# Changes to a minibinder against a Cytophagales DUF4168 protein

The target is a DUF4168 domain-containing protein from Cytophagales, possibly a single domain of it. Its site is helical, mixing nonpolar side chains with glutamines and glutamates, and a 64-residue minibinder meets it with two helices.

Target: MNYSKVGDVLGKKFIYSLCFLLFMAGATMAQTTQPQQQQEPMQQEQPVRDDFSDAELEKFADVYVQVVEIQQQSEGEMLKAIEDENLDINRFNEILQAQQQQQSAADINATAEEMASFNNAAQKIMGVQKETETEMQQVIEQDLGVETYQQIIIAYQQSPDVQQKVNELLQNRVD

Starting binder: MSTKRFIRQIMKMIISFRLAILRKKKDDDDDDDDKDEIERKIIILNIMLYIIEFMDKEEEEEED

All structures and binding effects are calculated and await experimental testing. Each step changes binder residues in the running best and is compared with it.

## Step 1: M13→E and R40→K

M13, in helix 1, grazes target I153 and Q157; R40, in helix 2, meets target L79 and forms a salt bridge with E83. Predicted binding is essentially unchanged, and the running best stays. E13 finds no stable partner, while K40 keeps the bridge, perhaps the part that matters.

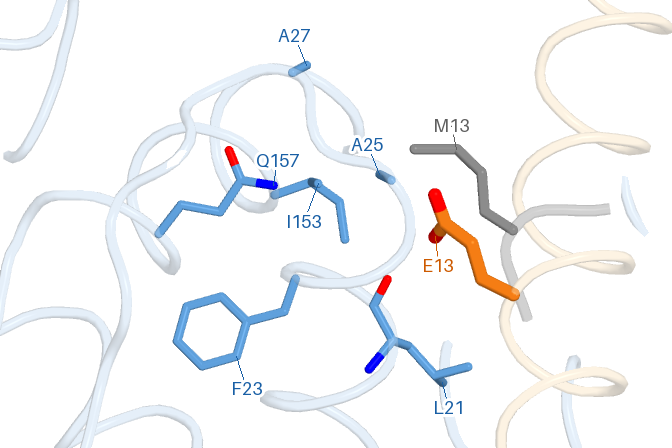
M13→E near target I153 and Q157, with the old side chain gray, the new one orange and target residues blue. Only one of the repeated predictions is pictured each time, with dashes for its possible hydrogen bonds; the text goes by what most predictions agree on, which may be fewer bonds.

## Step 2: F6→E and L45→E

F6 lies against target V146, Y149 and Q150, and L45 against E75. The variant is predicted to bind much more weakly. E6 loses target Y149, and E45 sits near the like charge of target E75, so lost packing and repulsion may both contribute.

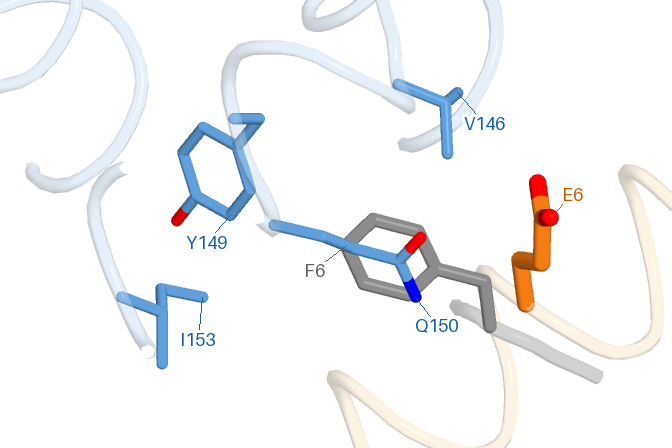
F6→E with target V146, Y149, Q150 and I153.

## Step 3: T3→Q and R8→Y

T3 touches target Q137, and R8 forms a salt bridge with E133. The calculation strongly disfavors the pair. Q3 hydrogen-bonds to target Q137 and E141, and Y8 to E133, but the binder shifts and loses packing at target I125, M126 and Q129. The new bonds apparently cannot compensate.

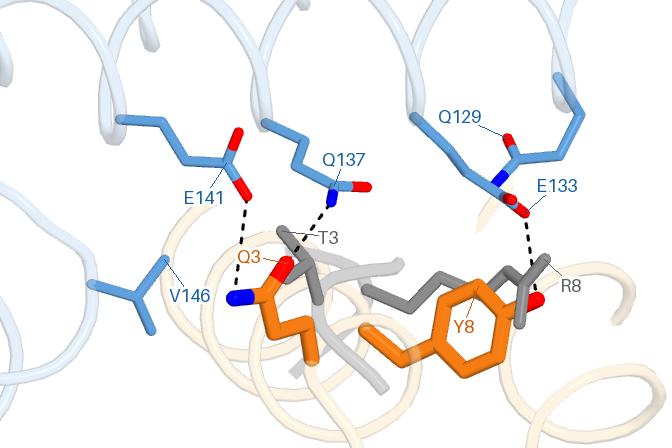
T3→Q and R8→Y with target E133, Q137 and E141.

## Step 4: T3→N and F17→L

T3 contacts target Q137, and F17 rests on L18. Predicted binding is weaker. N3 trades target Q137 for V146 and a hydrogen bond to E141, while L17 adds target C19, L22 and F23. These contacts do not explain the decline.

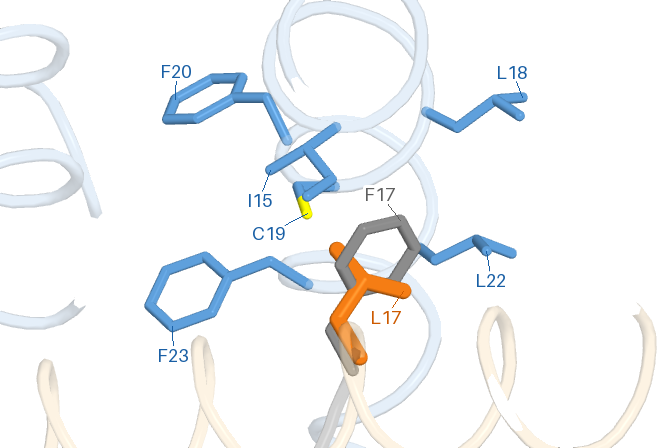
F17→L with target L18, C19, L22 and F23.

## Step 5: F17→W and I47→N

F17 touches target L18, while I47 nestles against F92, N93 and L96. This variant is heavily disfavored by the calculation. No reliable binding arrangement emerges; a polar amide may suit the largely nonpolar patch poorly, or tryptophan may be too bulky.

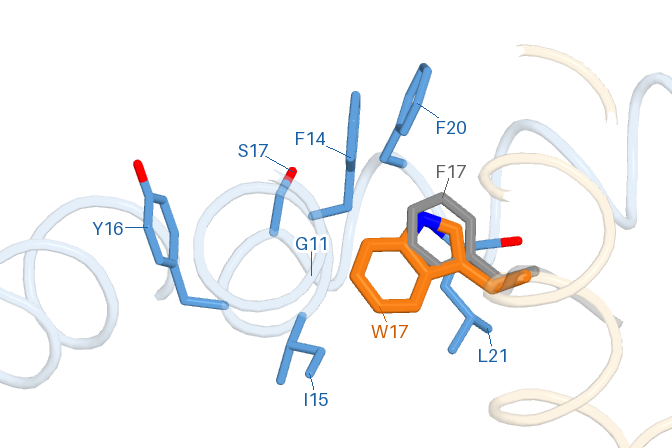
F17→W with target F14, S17, F20 and L21.

## Step 6: R8→K and I10→P

R8 pairs with target E133, and I10 contacts Y149 and I153. The design is predicted to bind far more weakly. K8 preserves the salt bridge, but P10 leaves both partners for target F23. Proline lacks a backbone NH and may disturb helix 1.

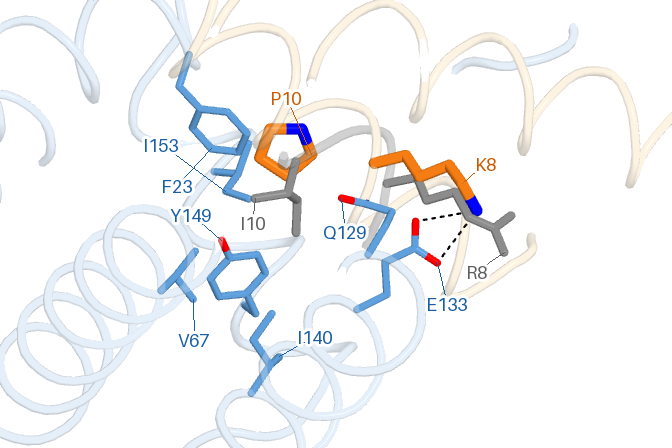
R8→K and I10→P with target F23, E133, Y149 and I153.

## Step 7: I47→M and I51→V

I47 meets target F92, N93 and L96; I51 meets I125, M126 and Q129. The calculation finds little difference, and neither change is kept. M47 gives up target N93 but reaches M78 and I125, the latter vacated by V51, so the two may offset each other.

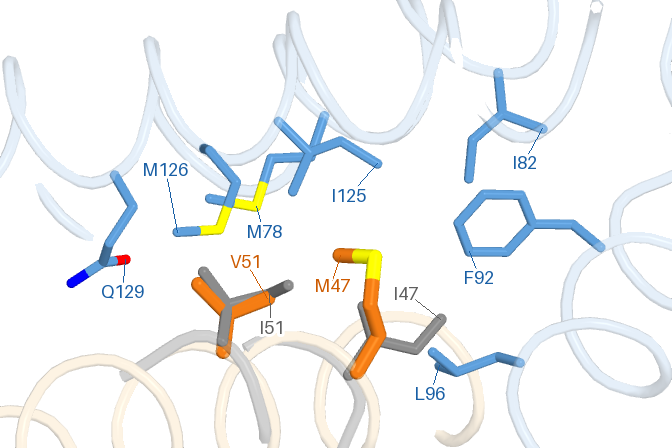
I47→M and I51→V with target M78, F92, L96, I125 and M126.

## Step 8: R8→V and I14→A

R8 bridges to target E133, and I14 leans on Q71. The result is predicted to bind more weakly. Both shorter side chains only brush their partners, suggesting a cost from lost charge pairing, lost packing or both.

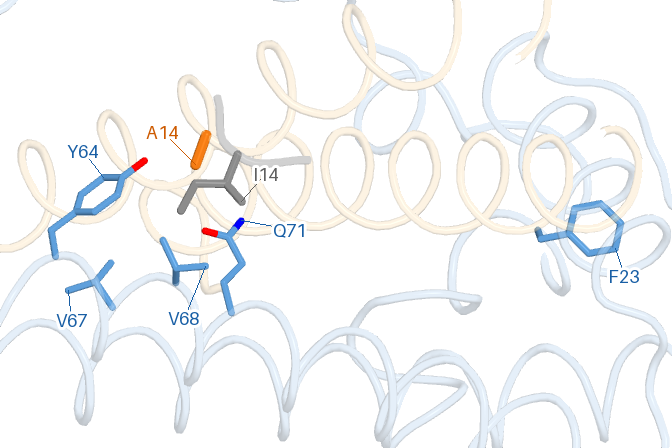
I14→A with target Y64, V67, V68 and Q71.

## Step 9: M11→I and F54→H

M11 spans target Q129 and M136, while F54 covers M126. The calculation disfavors these changes. I11 retains only target M136, and the more polar H54 hardly reaches M126, which probably weakens packing. The salt bridge from binder R40 also disappears.

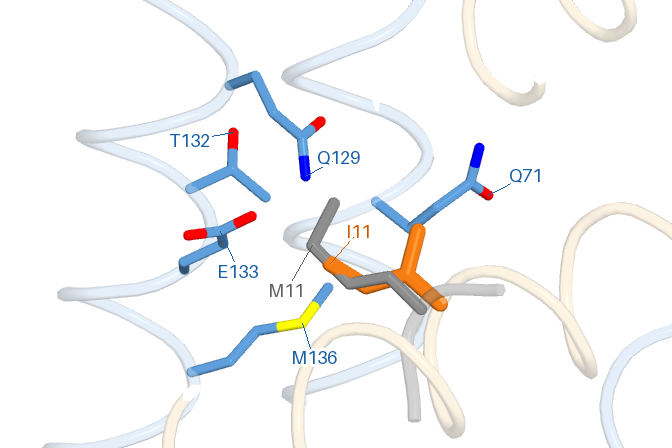
M11→I with target Q129 and M136.

## Step 10: K4→N and F54→L

K4 touches target E133 and hydrogen-bonds to T134; F54 lies on M126. Weaker binding is predicted. N4 loses the hydrogen bond and L54 has no lasting contact, so both may be too short.

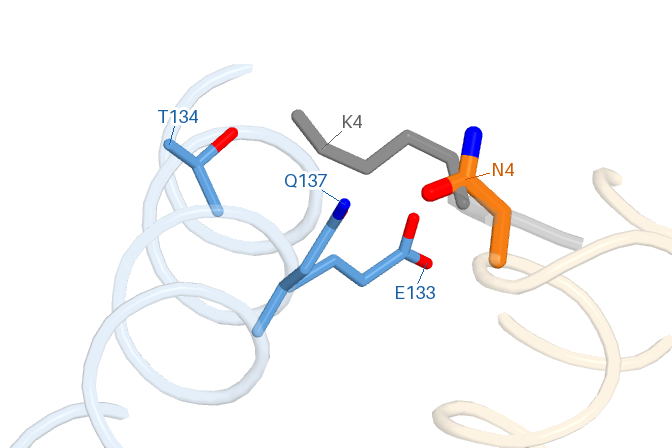
K4→N with target E133, T134 and Q137.

## Step 11: F17→E and I51→V

F17 sits on target L18, and I51 on I125, M126 and Q129. The variant is predicted to bind more tightly and becomes the running best. E17 now meets target C19 and F23, V51 keeps only Q129, and binder I21 gains target F14. The contacts offer no clear explanation. V51 brought no net gain alongside M47, which hints at a role for E17 without isolating it.

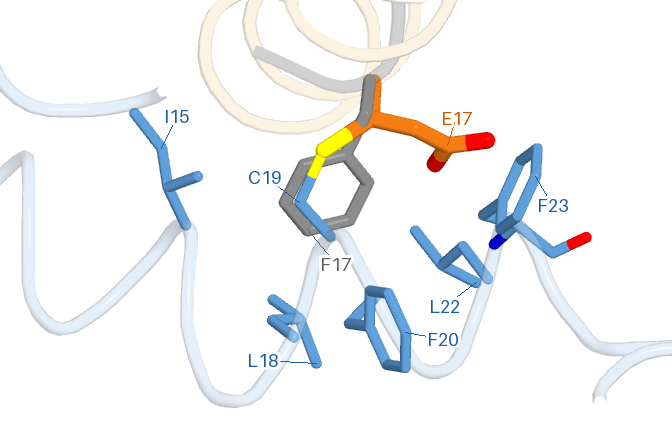
F17→E with target L18, C19 and F23.

## Step 12: E17→I and V51→L

E17 contacts target C19 and F23, and V51 contacts Q129. The calculation strongly disfavors this combination. I17 meets target L18 and L22, and L51 regains I125 and M126. However, binder F54's neighbor M55 loses target M126, and binder M11 loses a backbone hydrogen bond to target Q71. The added bulk may unsettle nearby contacts.

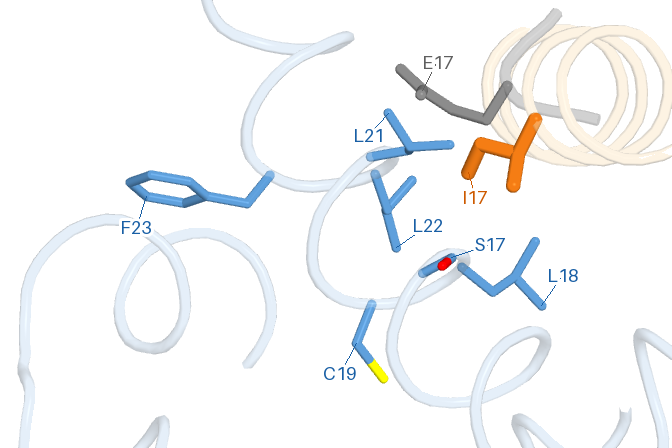
E17→I with target L18, C19, L22 and F23.

## Step 13: R8→L and I47→Q

R8 pairs with target E133, while I47 now lies against I89, F92 and L96. Predicted binding is much weaker. The binder has no dependable placement, as with the earlier amide at 47, though removing the charge at 8 could also be responsible.

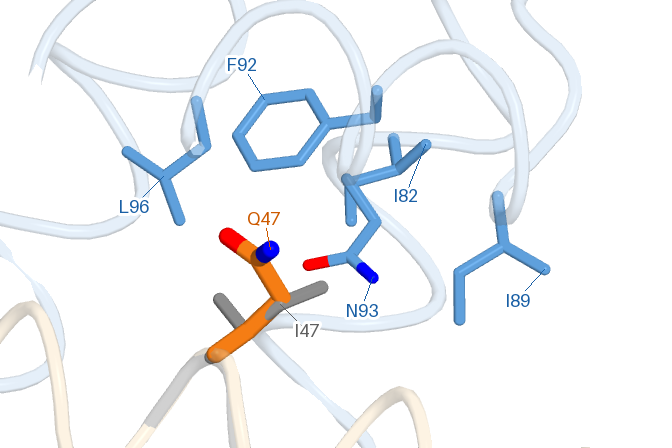
I47→Q, overlaid on the earlier design's pose, with target I89, F92 and L96.

## Step 14: I7→D and E17→K

I7 fits against target E133, M136 and Q137, and E17 against C19 and F23. The pair is predicted to bind far more weakly. The binder moves, leaving D7 skimming target M136, Q137 and I140, and K17 skimming S17. Aspartate plausibly fits badly beside methionine and glutamate; the charge reversal at 17 may also matter.

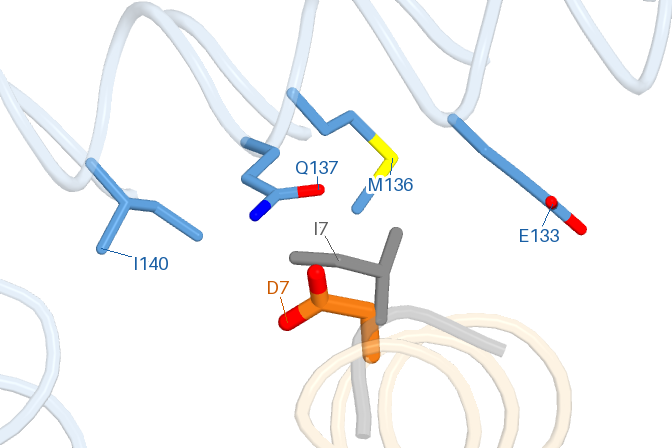
I7→D with target E133, M136, Q137 and I140.

## Step 15: K4→I and M11→F

K4 now only grazes target E133 and Q137. M11 touches target Q129 and M136, with its backbone bonded to Q71. The calculation disfavors the variant by a wide margin. I4 remains peripheral, while F11 adds packing on target Q71 and T132 but lacks the hydrogen bond. A rigid ring may fit less well than flexible methionine.

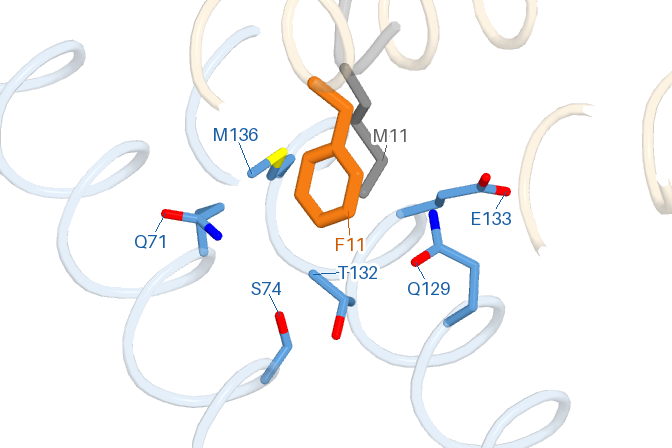
M11→F with target Q71, Q129, T132 and M136.

## Step 16: Y50→W and M55→F

Y50 contacts target L96 and Q100; M55 contacts M126, Q129 and K130. The calculation favors this design, which becomes the running best. W50 exchanges target Q100 for M126, F55 keeps the same partners, and binder V51 also reaches M126. Enclosing this methionine with nonpolar rings may explain the gain, though neither change is tested alone.

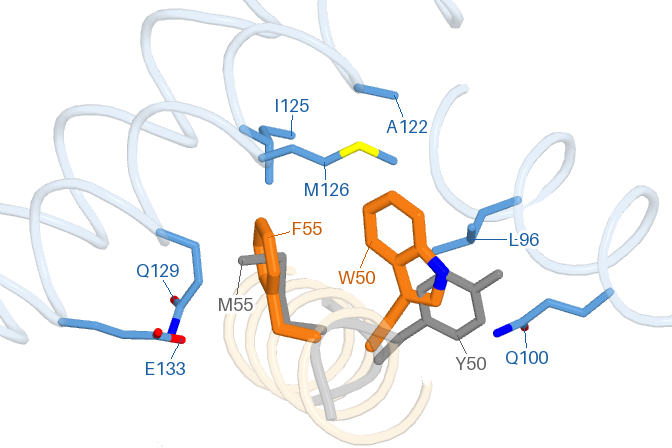
Y50→W and M55→F with target L96, Q100, M126 and Q129.

## Step 17: I7→Q and I15→K

I7 rests on target M136 and Q137, and I15 on Q71. The variant is predicted to bind more weakly. K15 hydrogen-bonds to target Q71, but Q7 loses Q137, and binder K4 and F6 shed contacts, suggesting that the start of helix 1 loosens.

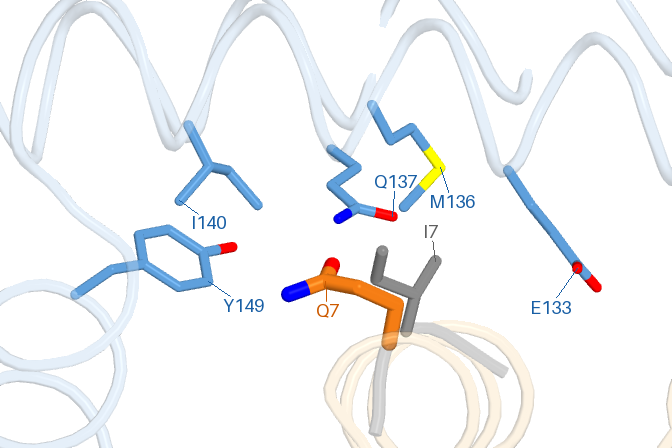
I7→Q with target E133, M136 and Q137.

## Step 18: M13→E and I43→T

M13 now touches target L21 and A25, and I43 touches I89 and N93. Predicted binding is about the same, so the running best stands. E13 moves to target L22 and T43 keeps both partners, suggesting that these positions tolerate polarity.

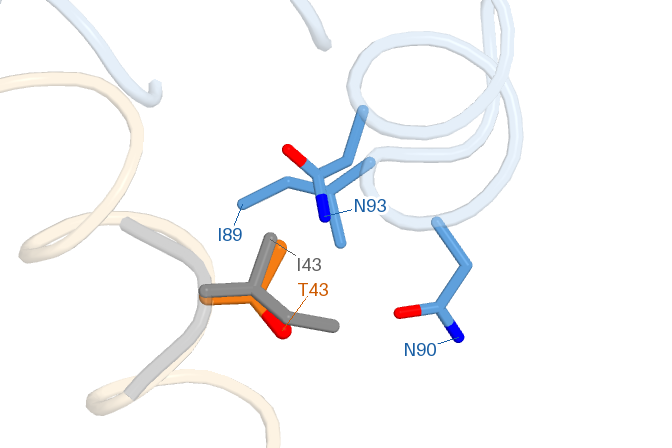
I43→T with target I89, N90 and N93.

## The final design

The overall best comes from step 16 and carries F17→E, Y50→W, I51→V and M55→F. It is predicted to bind more tightly than the start, with a confidently modelled interface in which E17 hydrogen-bonds to target S17.

Final binder: MSTKRFIRQIMKMIISERLAILRKKKDDDDDDDDKDEIERKIIILNIMLWVIEFFDKEEEEEED

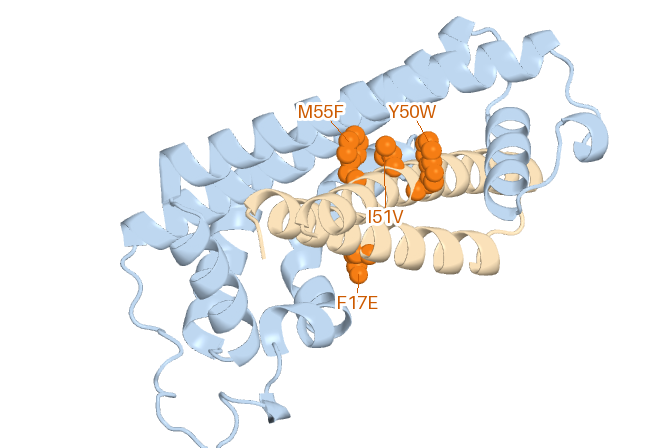
The final complex, with the target pale blue, the binder pale orange and side chains differing from the start as orange spheres.

## What the target wants

Because changes came in pairs, individual preferences are inferred. In binder helix 2, the predictions favor aromatic W50, F54 and F55 with a small V51 around target M126, and a nonpolar residue at 47 against target F92. In helix 1, they favor F6 against target Y149, aliphatic I7 and flexible M11 against target M136, and I10 and I14 for further packing.

Positive side chains at binder 8 and 40 complement target E133 and E83, and glutamate is the best-supported choice at 17. Binder positions 13 and 43 appear permissive.

The predictions argue against polar replacements at binder 6, 7 and 47, proline within helix 1, and negative charge facing target E75. Extra hydrogen bonds or contacts alone do not ensure tighter predicted binding.